A tryptophan on a helix of acylphosphatase from Pseudomonadota was the landmark of this target site, accompanied by two arginines and by loops containing glycine. The binder was an 83-residue minibinder.

Target sequence: MSANANTIVTRHLVVRGLVQGVGYRWSMVQAAERLGVRGWVRNRRDGSVEALAAGEVDAVEALVRWARQGPAGARVDAVDVNEPNDMTAADDLPDSFTQRETA

Starting binder: HPPGAPSAEDIFEKYKNDPGFAKDLEELVEAILEDPGIDMDVAMPESAKSEGFKEGMQLLFKYYTQAEVIETLKELYELFKAQ

Predicted starting complex, target first:
Amino acid sequence: MSANANTIVTRHLVVRGLVQGVGYRWSMVQAAERLGVRGWVRNRRDGSVEALAAGEVDAVEALVRWARQGPAGARVDAVDVNEPNDMTAADDLPDSFTQRETA
Amino acid sequence: HPPGAPSAEDIFEKYKNDPGFAKDLEELVEAILEDPGIDMDVAMPESAKSEGFKEGMQLLFKYYTQAEVIETLKELYELFKAQ
Repeated sequence: MSANANTIVTRHLVVRGLVQGVGYRWSMVQAAERLGVRGWVRNRRDGSVEALAAGEVDAVEALVRWARQGPAGARVDAVDVNEPNDMTAADDLPDSFTQRETA
Repeated sequence: HPPGAPSAEDIFEKYKNDPGFAKDLEELVEAILEDPGIDMDVAMPESAKSEGFKEGMQLLFKYYTQAEVIETLKELYELFKAQ
């Protein structure tokens, strides 16, 4: 890795549309692993999918671009991308990208 | 079928001699048959441990809805059993 290119960012995503029951979360895990992005993804009870993504800025941006598409069975209407706040920040992210329980 | 989408036969020909693929396929399809309402997002991490199976599943979800993926997996399972 280039020392000058390694800016680590964290982004909070809320994905809206027909995004549950379509393989979205598993597909996001595969995309994140491919990109070297750490964090988590989960269903929300309001029907959206929520994620926290941490990694090199280019990798996180690539994951966000993927999130706007999703797997073929998804219809992604919107992806809200924000800086994590104190309530969503995770100082102790795992070395991987995983699924979390529905919230 | 979407343009470029692999058939069950295409996937079988690529992975028919991959024992990790066969094991992961069997585990996932048997889980689906035991619980037709199973959450595929959760079941997939438990079953998809081999690199070949992950590759195949990523390709299927690229082209197919979840219902079509399940149908393709069942067809693929039958091809492996007939071998």

All structures and effects on binding were computed, not measured. Each mutant was made from, and compared with, the best design so far, called the reference.

## Mutant 1: A48G and K62G

In the starting binder, loop residue Ala48 grazed the target's Trp26, and Lys62 in helix 4 grazed the target's Ala72. The double mutant scored below the reference. Gly48 made no steady contact and Gly62 stayed near Ala72, while the binder's Gln58 and Phe61 lost contact with target Arg34 and Pro71, respectively. Flexible glycines may have loosened the binder, although neither mutation was tested alone.

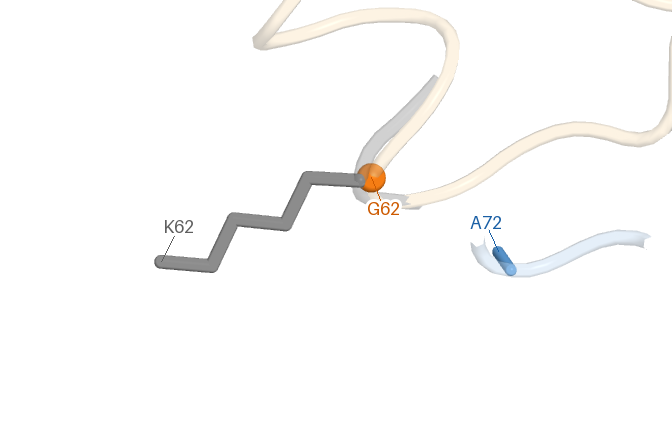
K62G beside target Ala72, with the old side chain in gray, the new one in orange and the target in blue. Here and below, any dashes link polar atoms that lie close in one sampled model; the description keeps to bonds found in a majority of the models.

## Mutant 2: M44D

Met44, in the binder's helix 3, rested against the target's Trp26. Aspartate there was predicted to impair binding severely. The binder could no longer be placed with confidence, probably because a short, charged side chain is costly to bury against an indole ring.

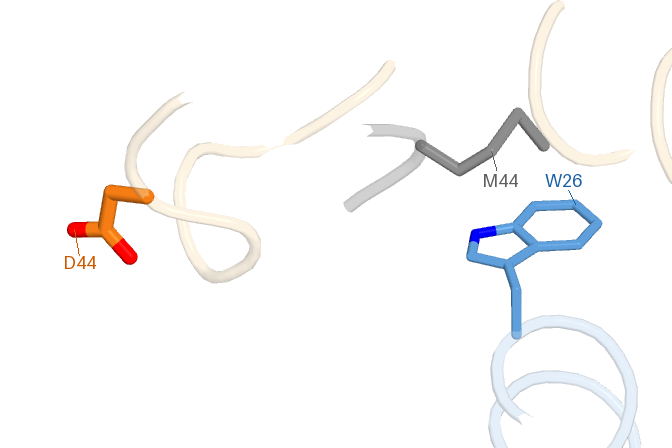
M44D laid onto the reference pose, with target Trp26.

## Mutant 3: D41K and M44I

Both mutations lay in helix 3, where Met44 touched target Trp26. The binder's Asp41 packed against target Gly23 and Arg25, formed a salt bridge with Arg25, and hydrogen-bonded to the backbone of Arg25 and Trp26; its own backbone bonded to target Gln99. This mutant scored far below the reference. No reliable complex emerged. Repulsion between lysine and Arg25 was a plausible cause, but isoleucine's share could not be separated.

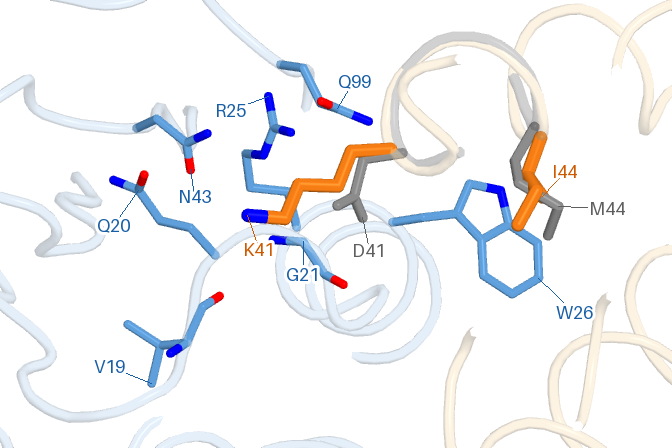
D41K and M44I laid onto the reference pose, near target Arg25, Trp26 and Gln99.

## Mutant 4: Q58E and Y63W

In the binder's helix 4, Gln58 lay against target Trp26 and Gln30 and hydrogen-bonded to Arg34, while Tyr63 only brushed target Ala72. Together, the mutations were predicted to improve binding, and both entered the reference. Glu58 kept the Gln30 contact, left Trp26 and formed a salt bridge with Arg34. Trp63 remained peripheral, and the binder's Phe61 lost contact with target Pro71. The new charge pair may have helped, but no mutant isolated either mutation.

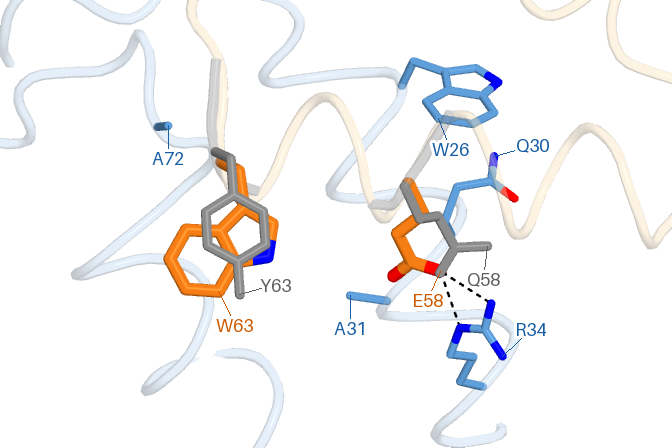
Q58E and Y63W with target Trp26, Gln30, Arg34 and Ala72.

## Mutant 5: F61Y

The binder's Phe61, in helix 4, sat against target Gly23 and Trp26 and shared a backbone-to-backbone hydrogen bond with Ala72. The tyrosine mutant was predicted to bind more tightly and became the reference. Tyr61 retained those contacts and added target Pro71. The binder's Gln66 also engaged, packing against target Val22 and hydrogen-bonding to the backbone of Gly21 and Gly23. No hydrogen bond to the target was seen for the added hydroxyl, so it may have acted by subtly reseating the ring between the two target loops.

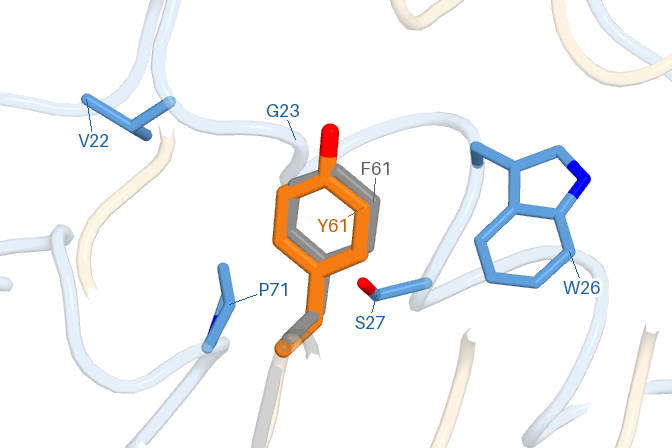
F61Y among target Val22, Gly23, Trp26 and Pro71.

## Mutant 6: Q66M

From helix 5, the binder's Gln66 reached the backbone of target Gly21 and Gly23 and touched Val22. Methionine was predicted to be deleterious. It preserved the Val22 contact but neither hydrogen bond, and the binder's Pro45 came away from target Trp26. The exposed backbone of this target loop apparently called for a polar partner, which an amide supplies far better than a thioether.

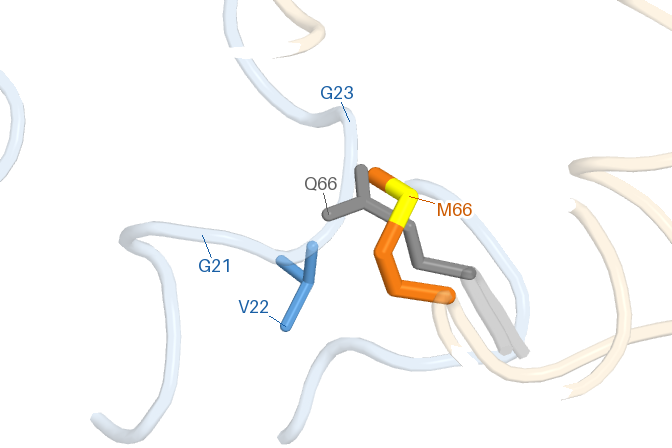
Q66M beside target Gly21, Val22 and Gly23.

## Mutant 7: P45A

Pro45, in the binder's helix 3, leaned on the target's Trp26. With alanine, the design scored far above the reference and replaced it. Ala45 itself only skimmed target Trp26 and Gln99, but other contacts shifted: the binder's Asp41 gained packing against Trp26, its Tyr61 exchanged Trp26 for target Val22, and its Thr65 left target Gly73. Proline lacks a backbone amide hydrogen and can distort helices, so its removal probably let helix 3 settle better against the target.

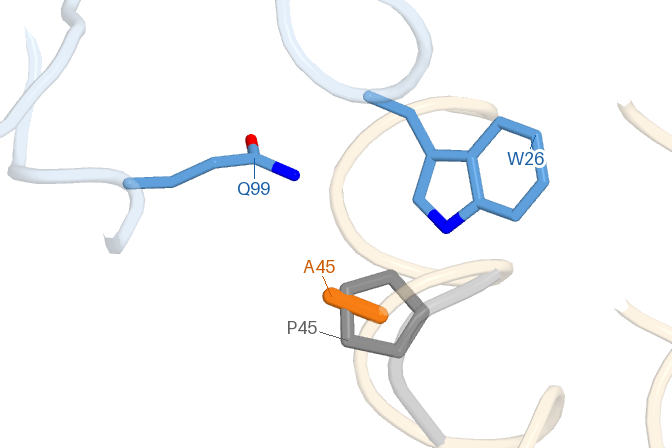
P45A with target Trp26 and Gln99.

## Mutant 8: D39E and Y61S

Asp39, in a binder loop, formed a salt bridge with target Arg25. Tyr61 contacted target Val22, Gly23 and Pro71 and bonded through its backbone to Ala72. The pair of mutations was predicted to be strongly deleterious. The modelled complex became too uncertain for contacts to be assigned. Losing the aromatic ring likely left a gap, though the longer acid at position 39 could also have contributed.

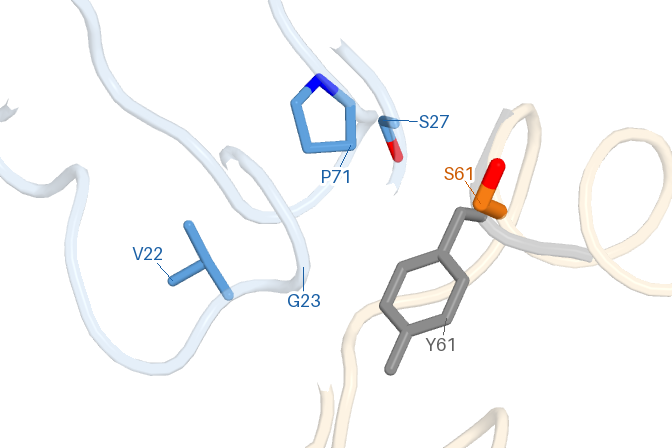
Y61S laid onto the reference pose, with target Val22, Gly23 and Pro71.

## Mutant 9: D41K

By now, the binder's Asp41 hydrogen-bonded to the backbone of target Tyr24, Arg25 and Trp26, besides pairing with the charge of Arg25. Lysine alone was predicted to make the design bind far more weakly. No trustworthy binding mode was found, as in mutant 3, but this time Met44 was intact. Aspartate probably capped the start of the target helix, where free backbone amides welcome a negative charge; lysine could not accept their hydrogen bonds.

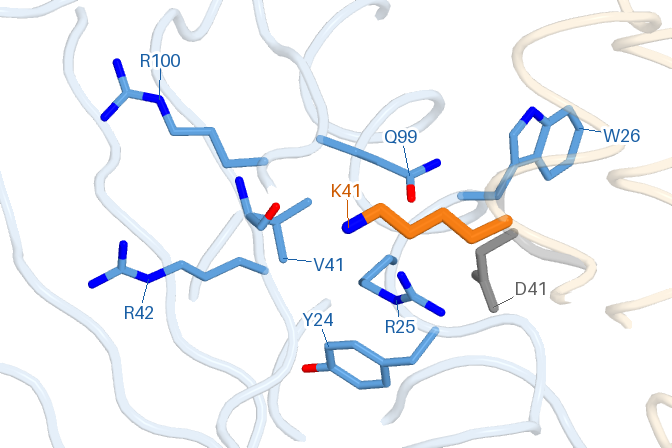
D41K laid onto the reference pose, near target Tyr24, Arg25, Trp26 and Gln99.

## Mutant 10: D41Y

The same binder aspartate also fitted closely against target Gly23, Arg25 and Trp26. The tyrosine mutant scored far below the reference. Its position on the target was unresolved, suggesting that avoiding a positive charge was not enough: a bulky, neutral ring could not stand in for the compact carboxylate.

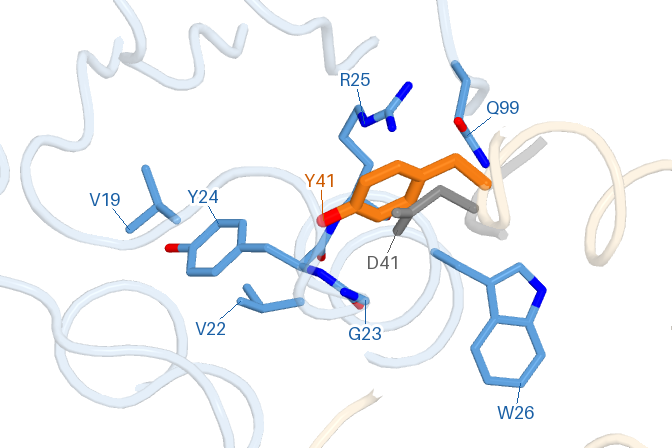
D41Y laid onto the reference pose, near target Gly23, Tyr24, Arg25 and Trp26.

## Mutant 11: M44L

The binder's Met44 still had target Trp26 as its only partner. Leucine was predicted to be neutral, and the reference kept methionine. Leu44 covered the same ring, which the binder's Tyr61 also touched again. Set beside M44D, this suggested that hydrophobic character mattered more here than exact shape.

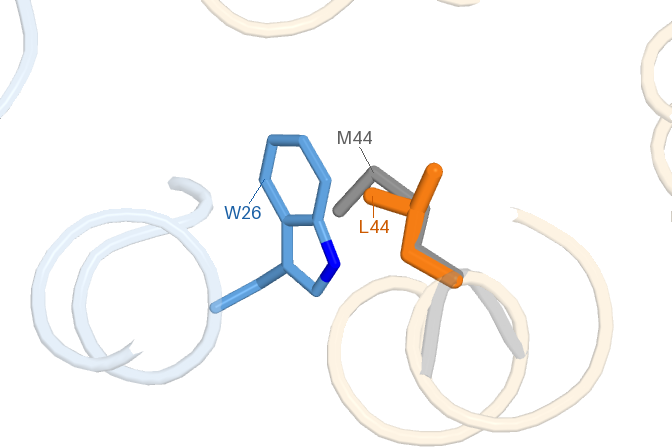
M44L against target Trp26.

## Mutant 12: D41T

Threonine replaced the binder's Asp41, which held both the first turn of the target helix and the side chain of target Arg25. The mutation was predicted to impair binding greatly. It yielded no dependable pose. Threonine is small and can accept hydrogen bonds, so the result pointed to a need for the charge and geometry of the carboxylate.

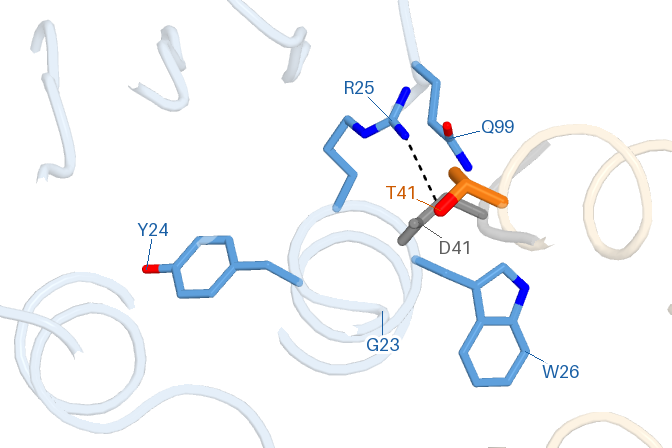
D41T laid onto the reference pose, with target Gly23, Tyr24, Arg25 and Trp26.

## Mutant 13: A45E

The binder's Ala45 made only glancing contact with target Trp26 and Gln99. Glutamate scored about level with the reference and was not retained. Glu45 packed against Gln99 and hydrogen-bonded to it, but may merely have traded bonds to water for a bond to the target. The tie fitted the idea that the earlier gain came from removing proline.

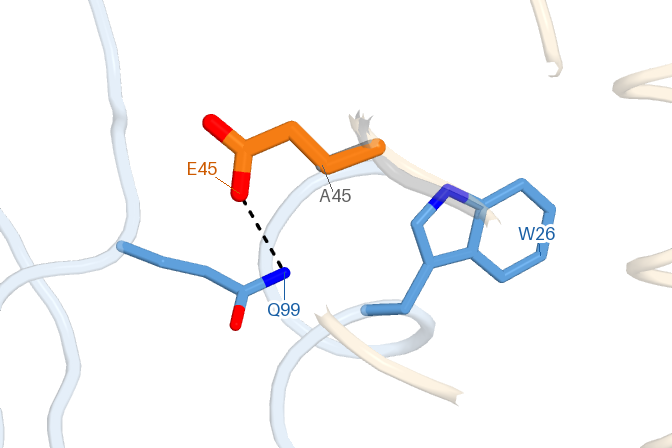
A45E with target Trp26 and Gln99.

## Mutant 14: K62V

Lys62, in the binder's helix 4, scarcely reached target Ala72. Valine left predicted binding essentially unchanged, so lysine stayed. Val62 was equally marginal, while the binder's Glu58 picked up contact with target Trp26. This side chain probably lay too near the rim for its charge to matter.

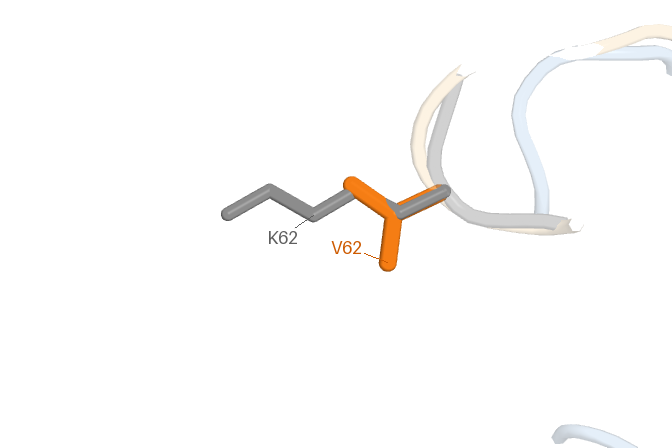
K62V, with no target residue close enough to be drawn.

## Mutant 15: Y61L

The binder's Tyr61 spanned target Val22, Gly23 and Pro71, its backbone bonded to Ala72. The leucine mutant was predicted to bind much more weakly. Leu61 kept the backbone bond and, like the binder's Glu58, gained contact with target Trp26, but it lost the packing against both loops. A long, flat ring seemed to bridge that surface in a way that a shorter, branched side chain could not.

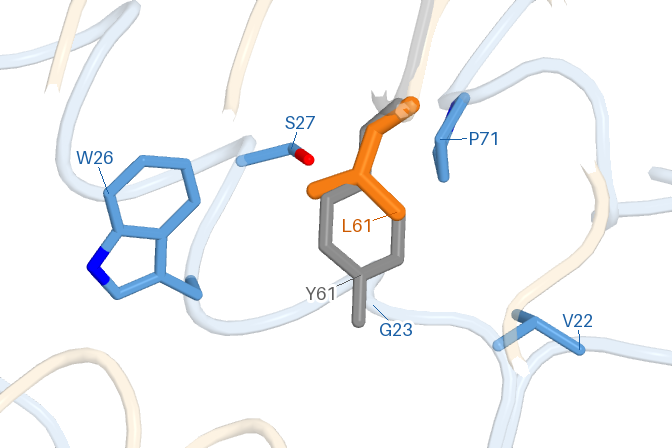
Y61L among target Val22, Gly23, Trp26 and Pro71.

## Mutant 16: M44V and E58N

The binder's Met44 lay on target Trp26, and its Glu58 touched target Gln30 and paired with Arg34. The double mutant scored on a par with the reference, which remained in place. Val44, Asn58 and Tyr61 all contacted Trp26, and the binder's Gln66 gained packing against target Gly21. The salt bridge and Gln30 contact disappeared, as did Tyr61's contact with target Pro71. Either the salt bridge was worth little or the new packing offset its loss.

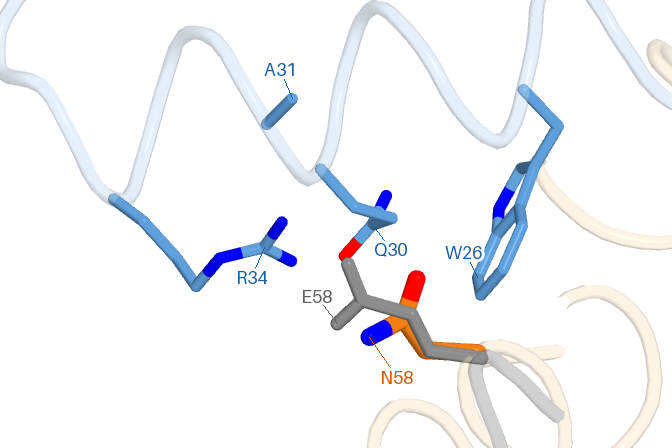
E58N with target Trp26, Gln30, Ala31 and Arg34.

## What the predictions favored

The best design was mutant 7, which carried P45A, Q58E, F61Y and Y63W. It scored far above the starting binder, and its interface was predicted with confidence.

Final binder: HPPGAPSAEDIFEKYKNDPGFAKDLEELVEAILEDPGIDMDVAMAESAKSEGFKEGMELLYKWYTQAEVIETLKELYELFKAQ

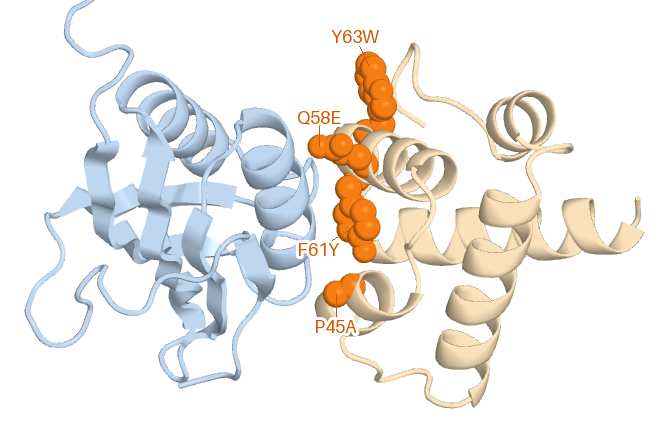
The final complex, with the target in pale blue, the binder in pale orange and side chains that differ from the start as orange spheres.

Above all, the predictions favored aspartate at binder position 41, facing Arg25 and the exposed backbone at the start of the target helix. They also favored an aromatic ring at 61, preferably tyrosine, across target Val22, Gly23 and Pro71, and a hydrogen-bonding glutamine at 66 for the backbone of target Gly21 and Gly23.

Target Trp26 was best met by a hydrophobic side chain at 44, with methionine and leucine about equal. The binder's Met57 also covered that ring, and its Asp39 and Glu58 paired with target Arg25 and Arg34, although none of these three was tested alone. Position 45 accepted alanine or glutamate, and 62 lysine or valine.

The predictions argued against replacing Asp41, placing an acid at 44, removing the ring at 61, losing the amide at 66 or leaving proline at 45, and, less certainly, against adding glycines.